# Editing a minibinder against a DUF3574 protein

The target is a DUF3574 domain-containing protein from Blastocatellia, possibly just one domain of it: MRNNLLRTTILIATAVSILSIEAFASPGPTLQARSTSALERFLRTELFFGLSKPDGSEVTDEEWIQFLDDVVSPAFPKGYTILLAEGRYQDSSGRTIAEKSRVLVILYPKNKKLESRRKIDMIRAAYIKRFDQEAVIRMDLPGSVDVSFN

The starting design is a 75-residue minibinder: MSEEEEKKERKKLKEKAKEIAKEYYGIEDYELAVEESTEGKDSSTFIFDKKTKNLLAAVFYEKETGELITYIMPQ

Modelled complex:
Amino acid sequence: MRNNLLRTTILIATAVSILSIEAFASPGPTLQARSTSALERFLRTELFFGLSKPDGSEVTDEEWIQFLDDVVSPAFPKGYTILLAEGRYQDSSGRTIAEKSRVLVILYPKNKKLESRRKIDMIRAAYIKRFDQEAVIRMDLPGSVDVSFN
Amino acid sequence: MSEEEEKKERKKLKEKAKEIAKEYYGIEDYELAVEESTEGKDSSTFIFDKKTKNLLAAVFYEKETGELITYIMPQ
């Protein structure tokens, strides 16, 4: 029974705290929001993708980009942010394990919560299947946030 | 809501997902990989092409309305 979930979880959580400073925003149709500086209520979800595969290989940049184009962009065409990350943890023998990872940051309107979270779980399932992963960690930040596009 | 009702929901989801795979992609049940999830608020089913591992469709059962919500992946 292969269970890499705990190791992936630890690596992803470490990477999140490092990457929250250097976000790489994918600009959606932000120019359509405008006129007055109105704030909209959004929710934030982060998905943590380990790039190690069970066969000892890694998800390549080409495979990652293809996954974004096939699955993520159709689900969130207005945009999202990808952070490049590395998680580190110690295994049971005390040896440090390092794993490259990616963090998908999605802001979505509060009034589209159910629809958006269905798409988020669809993205998780597609990644797990395509790259033989045990899980994709999902972190929903509590509460909502005001987002200004102007 | 009982375990019996949850079983019926999952059965509906699975059958709908298989219908979609056959109708849209011409893929028979034995060529599909079907994965069920109860994470989150809705029960869900994800349908994959067994050979390519591509996601073909997702179906969600919305408990508040009793509706099936379907996503067909673009080709």

The site is mostly helical. It centers on the target's stretch from L114 to R130, where charged side chains surround M122, A125 and A126, and extends to D70, V71 and P74 and the strand residues R138 and D140. The binder faces it with four strands and their loops.

Each trial edits the best binder so far, called the parent, and is compared with it. All structures and binding effects here are computed and would need experiments to confirm them.

## L to D at position 55

Does L to D at position 55 impair binding? Yes, predicted binding is severely impaired. The binder's loop residue L55 rests on the target's M122 and A126, and with aspartate no reliable complex emerges. A charge is probably costly against this nonpolar patch.

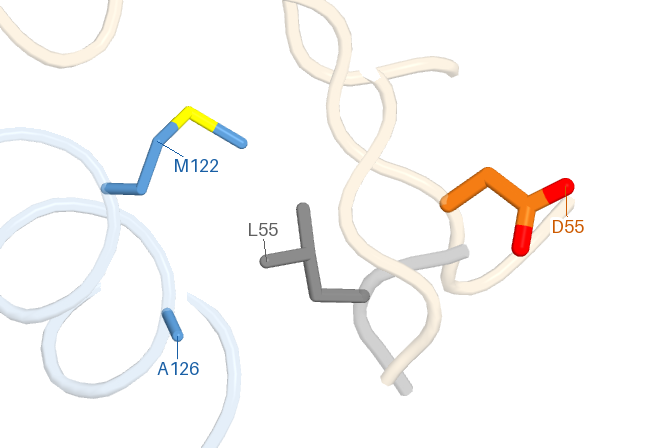
L to D at position 55 beside the target's M122 and A126, with the old side chain in gray, the new one in orange and target residues in blue. Dashes in these pictures mark polar contacts in a single prediction; the discussion ignores those that don't recur across predictions.

## F to H at position 46, Y to D at position 71

How would these two edits change the interaction? They are predicted to weaken it greatly. The binder's F46, on strand 2, covers the target's D121, M122 and A125, while its Y71, on strand 4, lies against R118, K119 and M122. The variant has no convincing placement. Both edits take nonpolar surface away from the target's M122, but their effects cannot be separated.

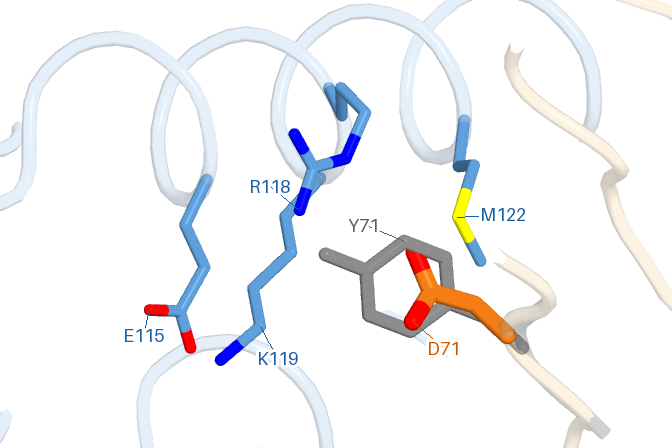
Y to D at position 71, with the target's E115, R118, K119 and M122.

## D to Q at position 42

What happens to binding with D to Q at position 42? It likely goes down. The binder's D42, on strand 2, forms a salt bridge with the target's R118, which neutral glutamine only grazes. The binder shifts, and its E62 also loses a bridge to R118. Negative charge seems useful here.

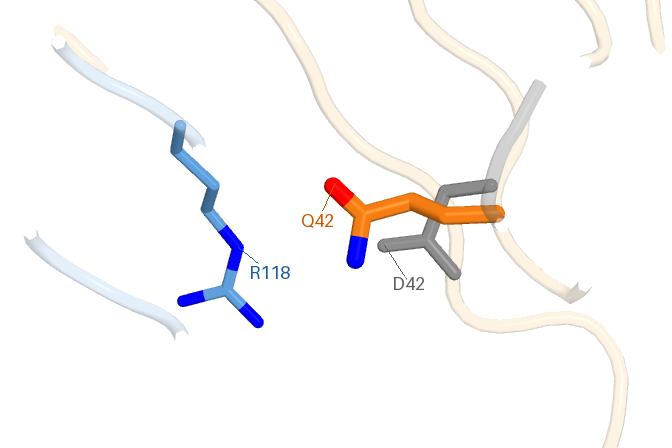
D to Q at position 42 near the target's R118, with the old binder laid onto the new pose.

## A to V at position 33, F to M at position 48

Does this pair make a weaker binder? Yes, a far weaker one in the prediction. The binder's A33, on strand 1, just brushes the target's K129, whereas its F48, on strand 2, sits against A125 and K129. No dependable pose remains. Flexible methionine may be a poor substitute for a flat ring, though valine could also contribute.

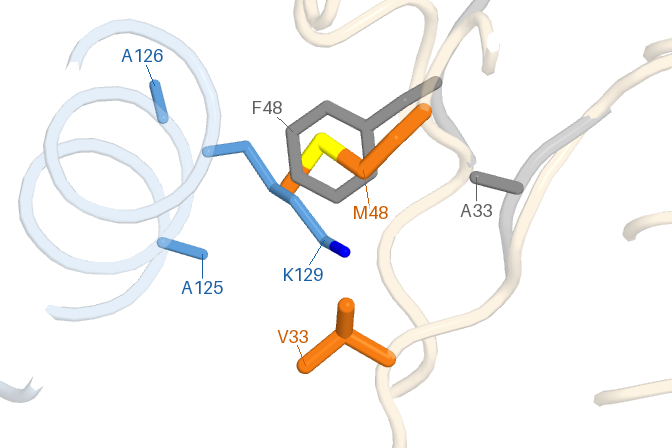
F to M at position 48 and A to V at position 33, with the target's A125, A126 and K129.

## F to Y at position 60

Does F to Y at position 60 improve recognition of the target? No, predicted recognition is about the same. This strand 3 ring still leans on the target's R118 and adds a hydrogen bond to its backbone. The binder's Y71 gains a hydrogen bond to the backbone of the target's P74 but stops packing against R118. Gains and losses may cancel, and the parent stays.

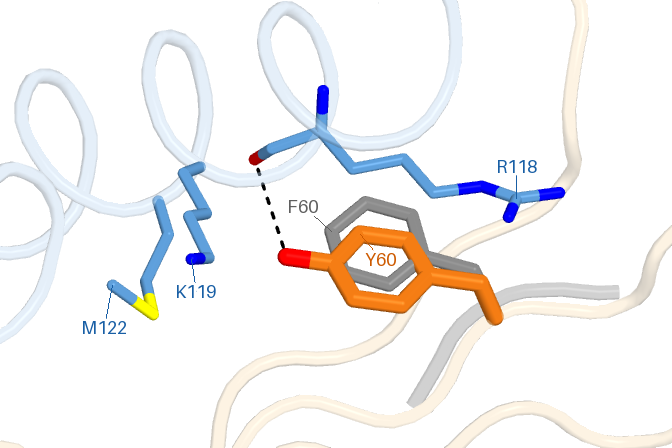
F to Y at position 60, with the target's R118, K119 and M122.

## K to Y at position 41, F to V at position 48

Do these edits impair binding? Yes, heavily, according to the model, which finds no trustworthy pose. The binder's loop residue K41 has only a glancing contact with the target's L114. Valine at 48 is probably too short to cover the target's A125 and K129, although the new tyrosine may share responsibility.

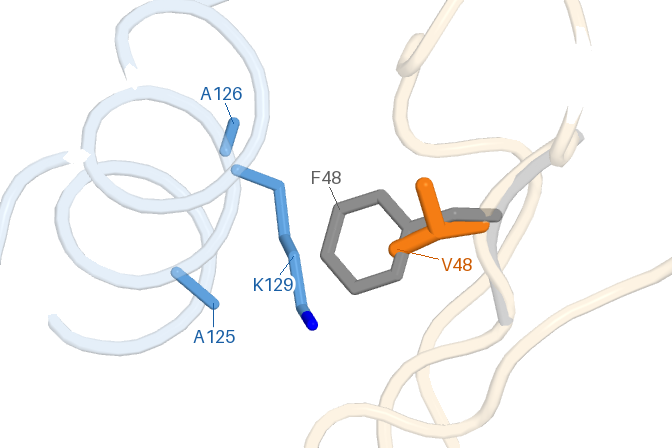
F to V at position 48, with the target's A125, A126 and K129.

## F to Q at position 48

How would F to Q at position 48 change the interaction? It is expected to weaken it sharply. This edit alone leaves the binder without a credible pose. Together with the methionine and valine variants, it suggests that the target's A125 and the hydrocarbon stem of K129 favor a broad aromatic face.

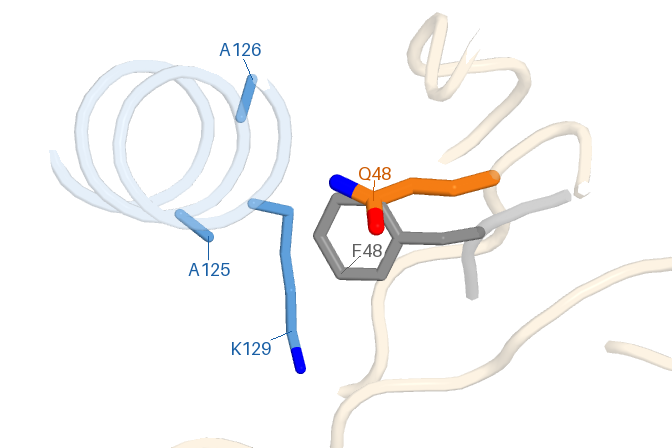
F to Q at position 48, with the target's A125, A126 and K129.

## E to F at position 39, D to E at position 42

What happens to binding in this variant? It likely stays put. The binder's loop position 39 trades a salt bridge with the target's R124 for packing against R138. Its E42 keeps the bridge to the target's R118 and also packs against it, while its E62 loses that partner. Neither edit is carried forward from this trial.

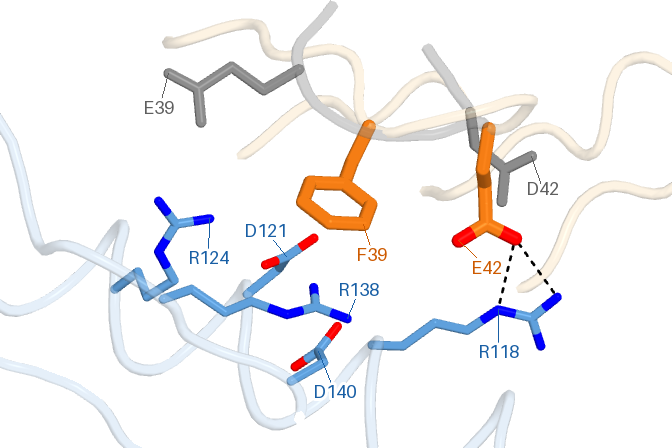
E to F at position 39 and D to E at position 42 near the target's R118, D121, R124, R138 and D140, with the old binder laid onto the new pose.

## E to L at position 35, D to N at position 42

Do these edits make a weaker binder? Yes, it is predicted to be much weaker. They remove two of the binder's salt bridging acids: E35, on strand 1, pairs with the target's K129, and D42 with R118. The resulting placement is unreliable. Losing charge at 42 fits the glutamine result, but the cost at 35 is unknown.

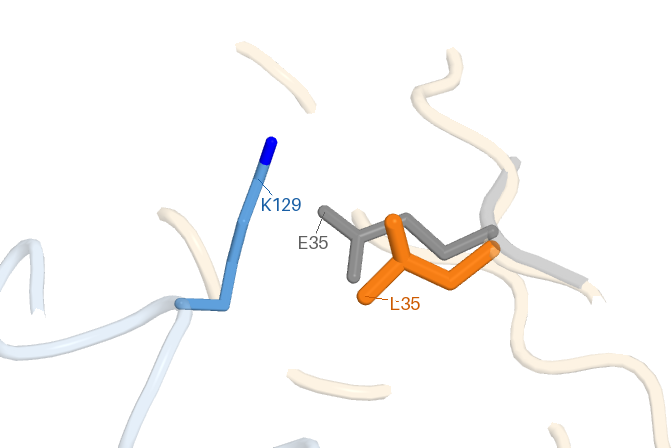
E to L at position 35 near the target's K129, with the variant laid onto the earlier design's pose.

## K to R at position 53

Does K to R at position 53 improve recognition? No, computed recognition is essentially unaffected. Arginine in this binder loop keeps the salt bridge to the target's D132, lies against K129 and hydrogen bonds to its backbone. It also brings two positive charges close together, which may offset the gains. The parent keeps lysine.

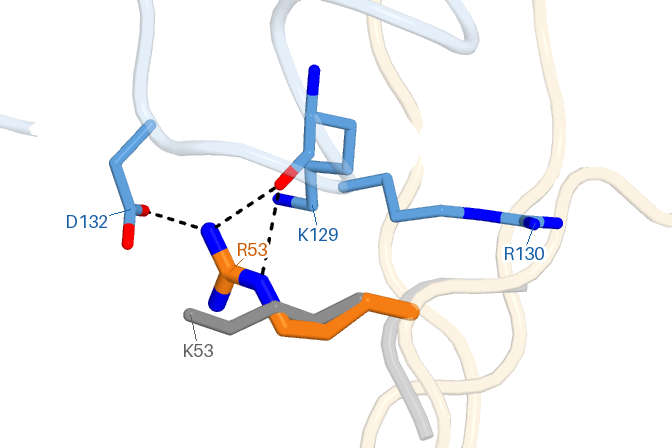
K to R at position 53, with the target's K129, R130 and D132.

## A to L at position 33, E to R at position 62

Does this pair impair binding? Yes, modelled binding suffers badly, and no pose is convincing. On the binder's strand 3, arginine replaces an acid paired with the target's R118, plausibly turning attraction into repulsion. The leucine, which adds bulk near the target's K129, could also matter.

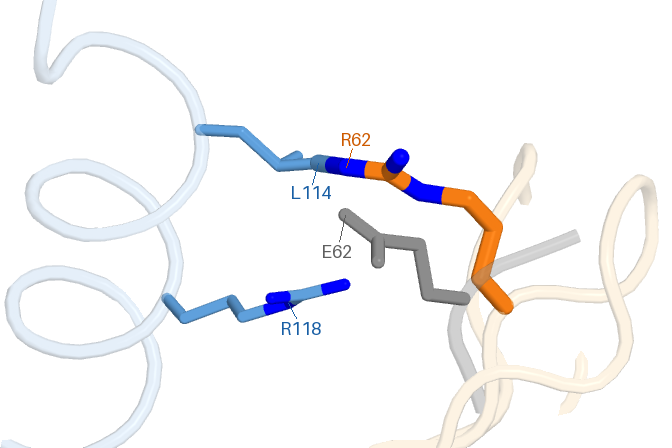
E to R at position 62, with the target's L114 and R118.

## F to A at position 60, M to D at position 73

How would these edits change the interaction? They would weaken it drastically, by this estimate. Alanine removes the binder's ring from the target's R118. Aspartate puts a charge in a binder loop where M73 skims the target's D70, V71 and M122. Lost packing or repulsion from D70 could explain why no dependable complex forms.

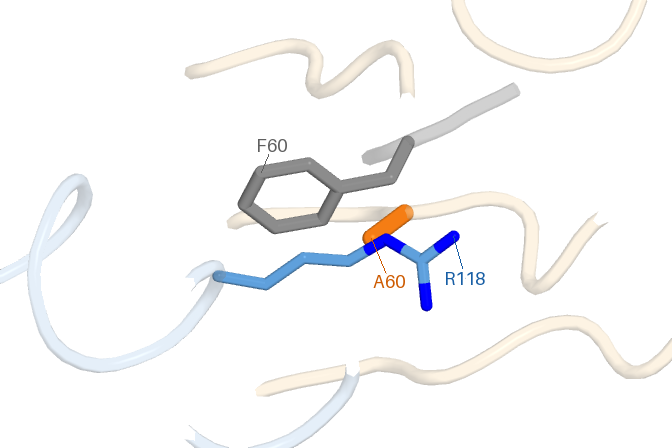
F to A at position 60, with the target's R118.

## A to Q at position 33, D to W at position 42

What happens to binding with this pair? It likely falls. The binder's Q33 now rests on the target's K129, and its W42 lies against R117 and R118 and hydrogen bonds to D121. These additions apparently fail to replace the lost salt bridge to R118, though neither edit is isolated.

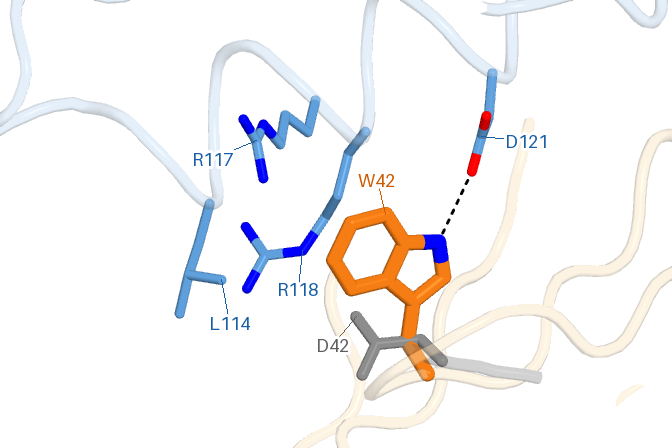
D to W at position 42 near the target's L114, R117, R118 and D121, with the old binder laid onto the new pose.

## K to N at position 41

Does K to N at position 41 make a weaker binder? No, it is predicted to make a far stronger one, which becomes the parent. Like lysine, asparagine hardly reaches the target's L114, so its own contact explains little.

Elsewhere, the binder's T38 gains hydrogen bonds to the target's D121, and its E31 replaces E35 as the partner of the target's K129. The binder's E39 loses its bridge to R124, and its Y71 stops packing against R118. Asparagine may favor a different loop shape, or removing a positive charge may help near this arginine-rich surface.

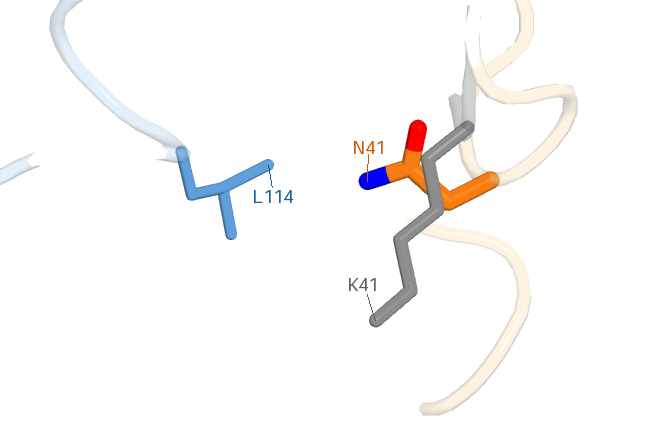
K to N at position 41, with the target's L114.

## Y to L at position 25, D to E at position 42

Do these edits improve recognition? Yes, predicted recognition improves, and both enter the parent. Position 25, in the binder's first helix, makes no lasting target contact with either side chain. The longer E42 preserves the salt bridge to the target's R118.

As the binder shifts, its F60 reaches the target's M122, and its Y71 packs against and hydrogen bonds to R118. It loses the contacts of E39, F48 and E62 with the target's R117, A126 and R118, respectively. The new seating may explain the gain, but neither edit can be credited alone.

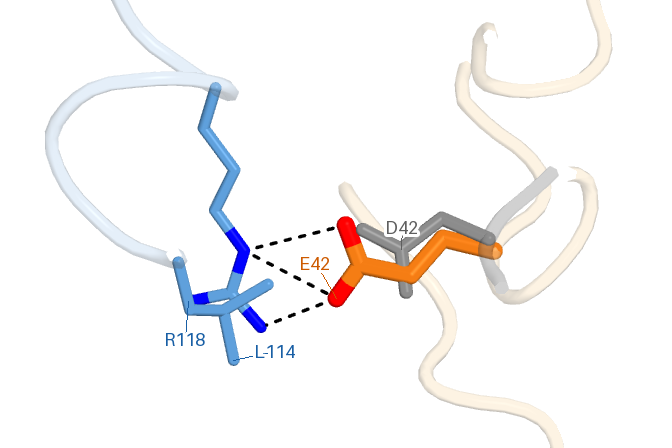
D to E at position 42 near the target's L114 and R118, with the old binder laid onto the new pose.

## E to Y at position 5, E to Y at position 42

Do two tyrosines here impair binding? Yes, predicted binding drops steeply. The binder's helix position 5 has no persistent target contact before or after. Its Y42 packs against the target's R118 and D121 and hydrogen bonds to D121 and the R117 backbone, but cannot form a salt bridge.

The binder moves, regaining bridges through E35, E39 and E62 while losing E31's bridge and T38's hydrogen bonds to the target's D121 and R124. Every variant without an acid at 42 has fared worse, suggesting that this charge matters.

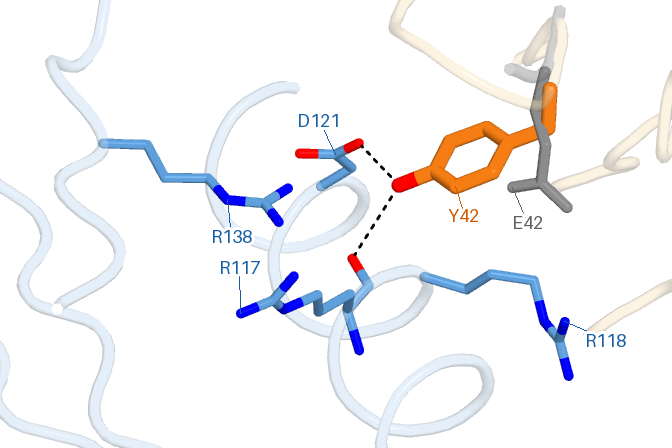
E to Y at position 42 near the target's R117, R118, D121 and R138, with the old binder laid onto the new pose.

## A to Y at position 58

How would A to Y at position 58 change the interaction? It is expected to weaken it greatly. Both side chains at this strand 3 position touch the target's M122, but with tyrosine the binder adopts a different pose. The ring probably cannot fit where a methyl group sits.

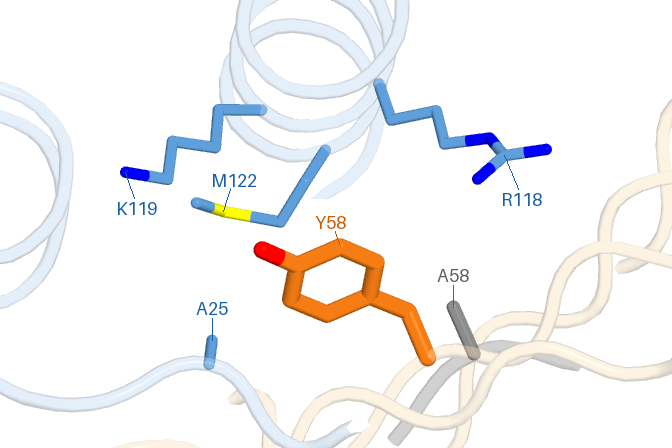
A to Y at position 58, with the target's A25, R118, K119 and M122.

## V to F at position 34, T to V at position 38

What happens to binding in this variant? It likely goes up, and both edits are carried forward. The binder's position 34, on strand 1, has no regular target contact in either form. In the nearby loop, V38 gives up threonine's hydrogen bonds to the target's D121, R124 and R138 but still packs against R138.

The binder shifts, and its E62 recovers the bridge to the target's R118. Those hydrogen bonds appear dispensable, but the contacts do not reveal which edit helps.

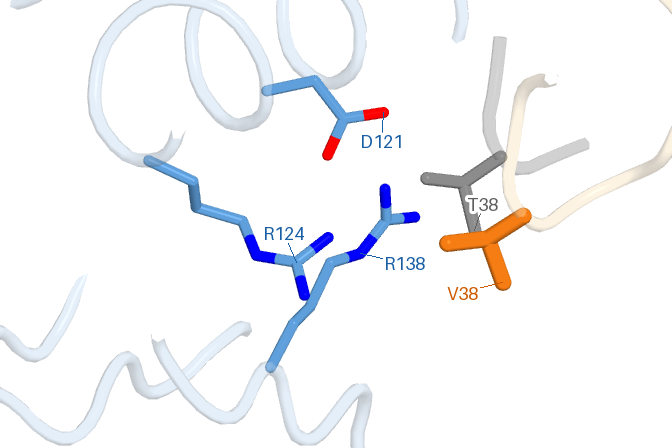
T to V at position 38, with the target's D121, R124 and R138.

## L to K at position 68, I to A at position 69

Do these strand 4 edits make a weaker binder? Yes, the computed interaction is far weaker. The binder's I69 presses against the target's R118, which alanine scarcely reaches. Its K68 brushes the target's A15 and S17, where leucine had no lasting contact.

The binder shifts, gaining an E35 bridge to the target's K129 and E42 packing against R118. It loses the contacts of E31, V38 and E39 with the target's K129, R138 and R117, respectively. Reduced cover for R118 is a plausible cause, though lysine may also disturb the strand.

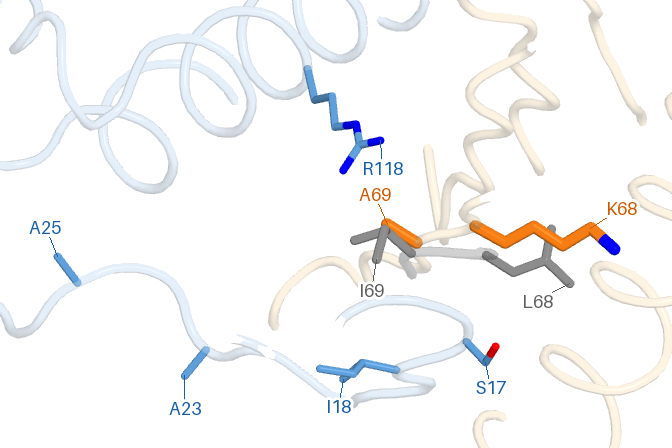
I to A at position 69 and L to K at position 68, with the target's S17, I18, A23, A25 and R118.

## The final design

The best design overall is the parent carrying L25, F34, V38, N41 and E42: MSEEEEKKERKKLKEKAKEIAKEYLGIEDYELAFEESVEGNESSTFIFDKKTKNLLAAVFYEKETGELITYIMPQ

It is predicted to bind far better than the start, with a confidently modelled interface.

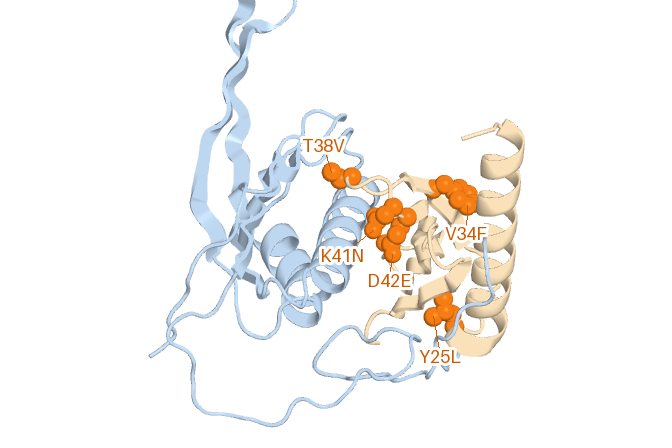
The final complex, with the target in pale blue, the binder in pale orange and side chains that differ from the start as orange spheres.

## What this target wants from a binder

The predictions favor a nonpolar core over the target's M122, A125 and A126, supplied by the binder's F46, F48, L55 and A58. Single edits support keeping 48 aromatic, 55 hydrophobic and 58 small.

They also favor surrounding the target's R118 with acids at binder positions 42 and 62 and bulky side chains at 60, 69 and 71. Either F or Y serves at 60, while the evidence for 46, 62, 69 and 71 comes from paired edits.

At the rim, the best design pairs its E31 with the target's K129 and its E39 with R117 and R138. Asparagine at binder position 41 gives the only gain traceable to one edit.

The predictions argue against adding charge to the core, crowding position 58, or trading the acid at 42 for a neutral side chain, even one that makes more contacts.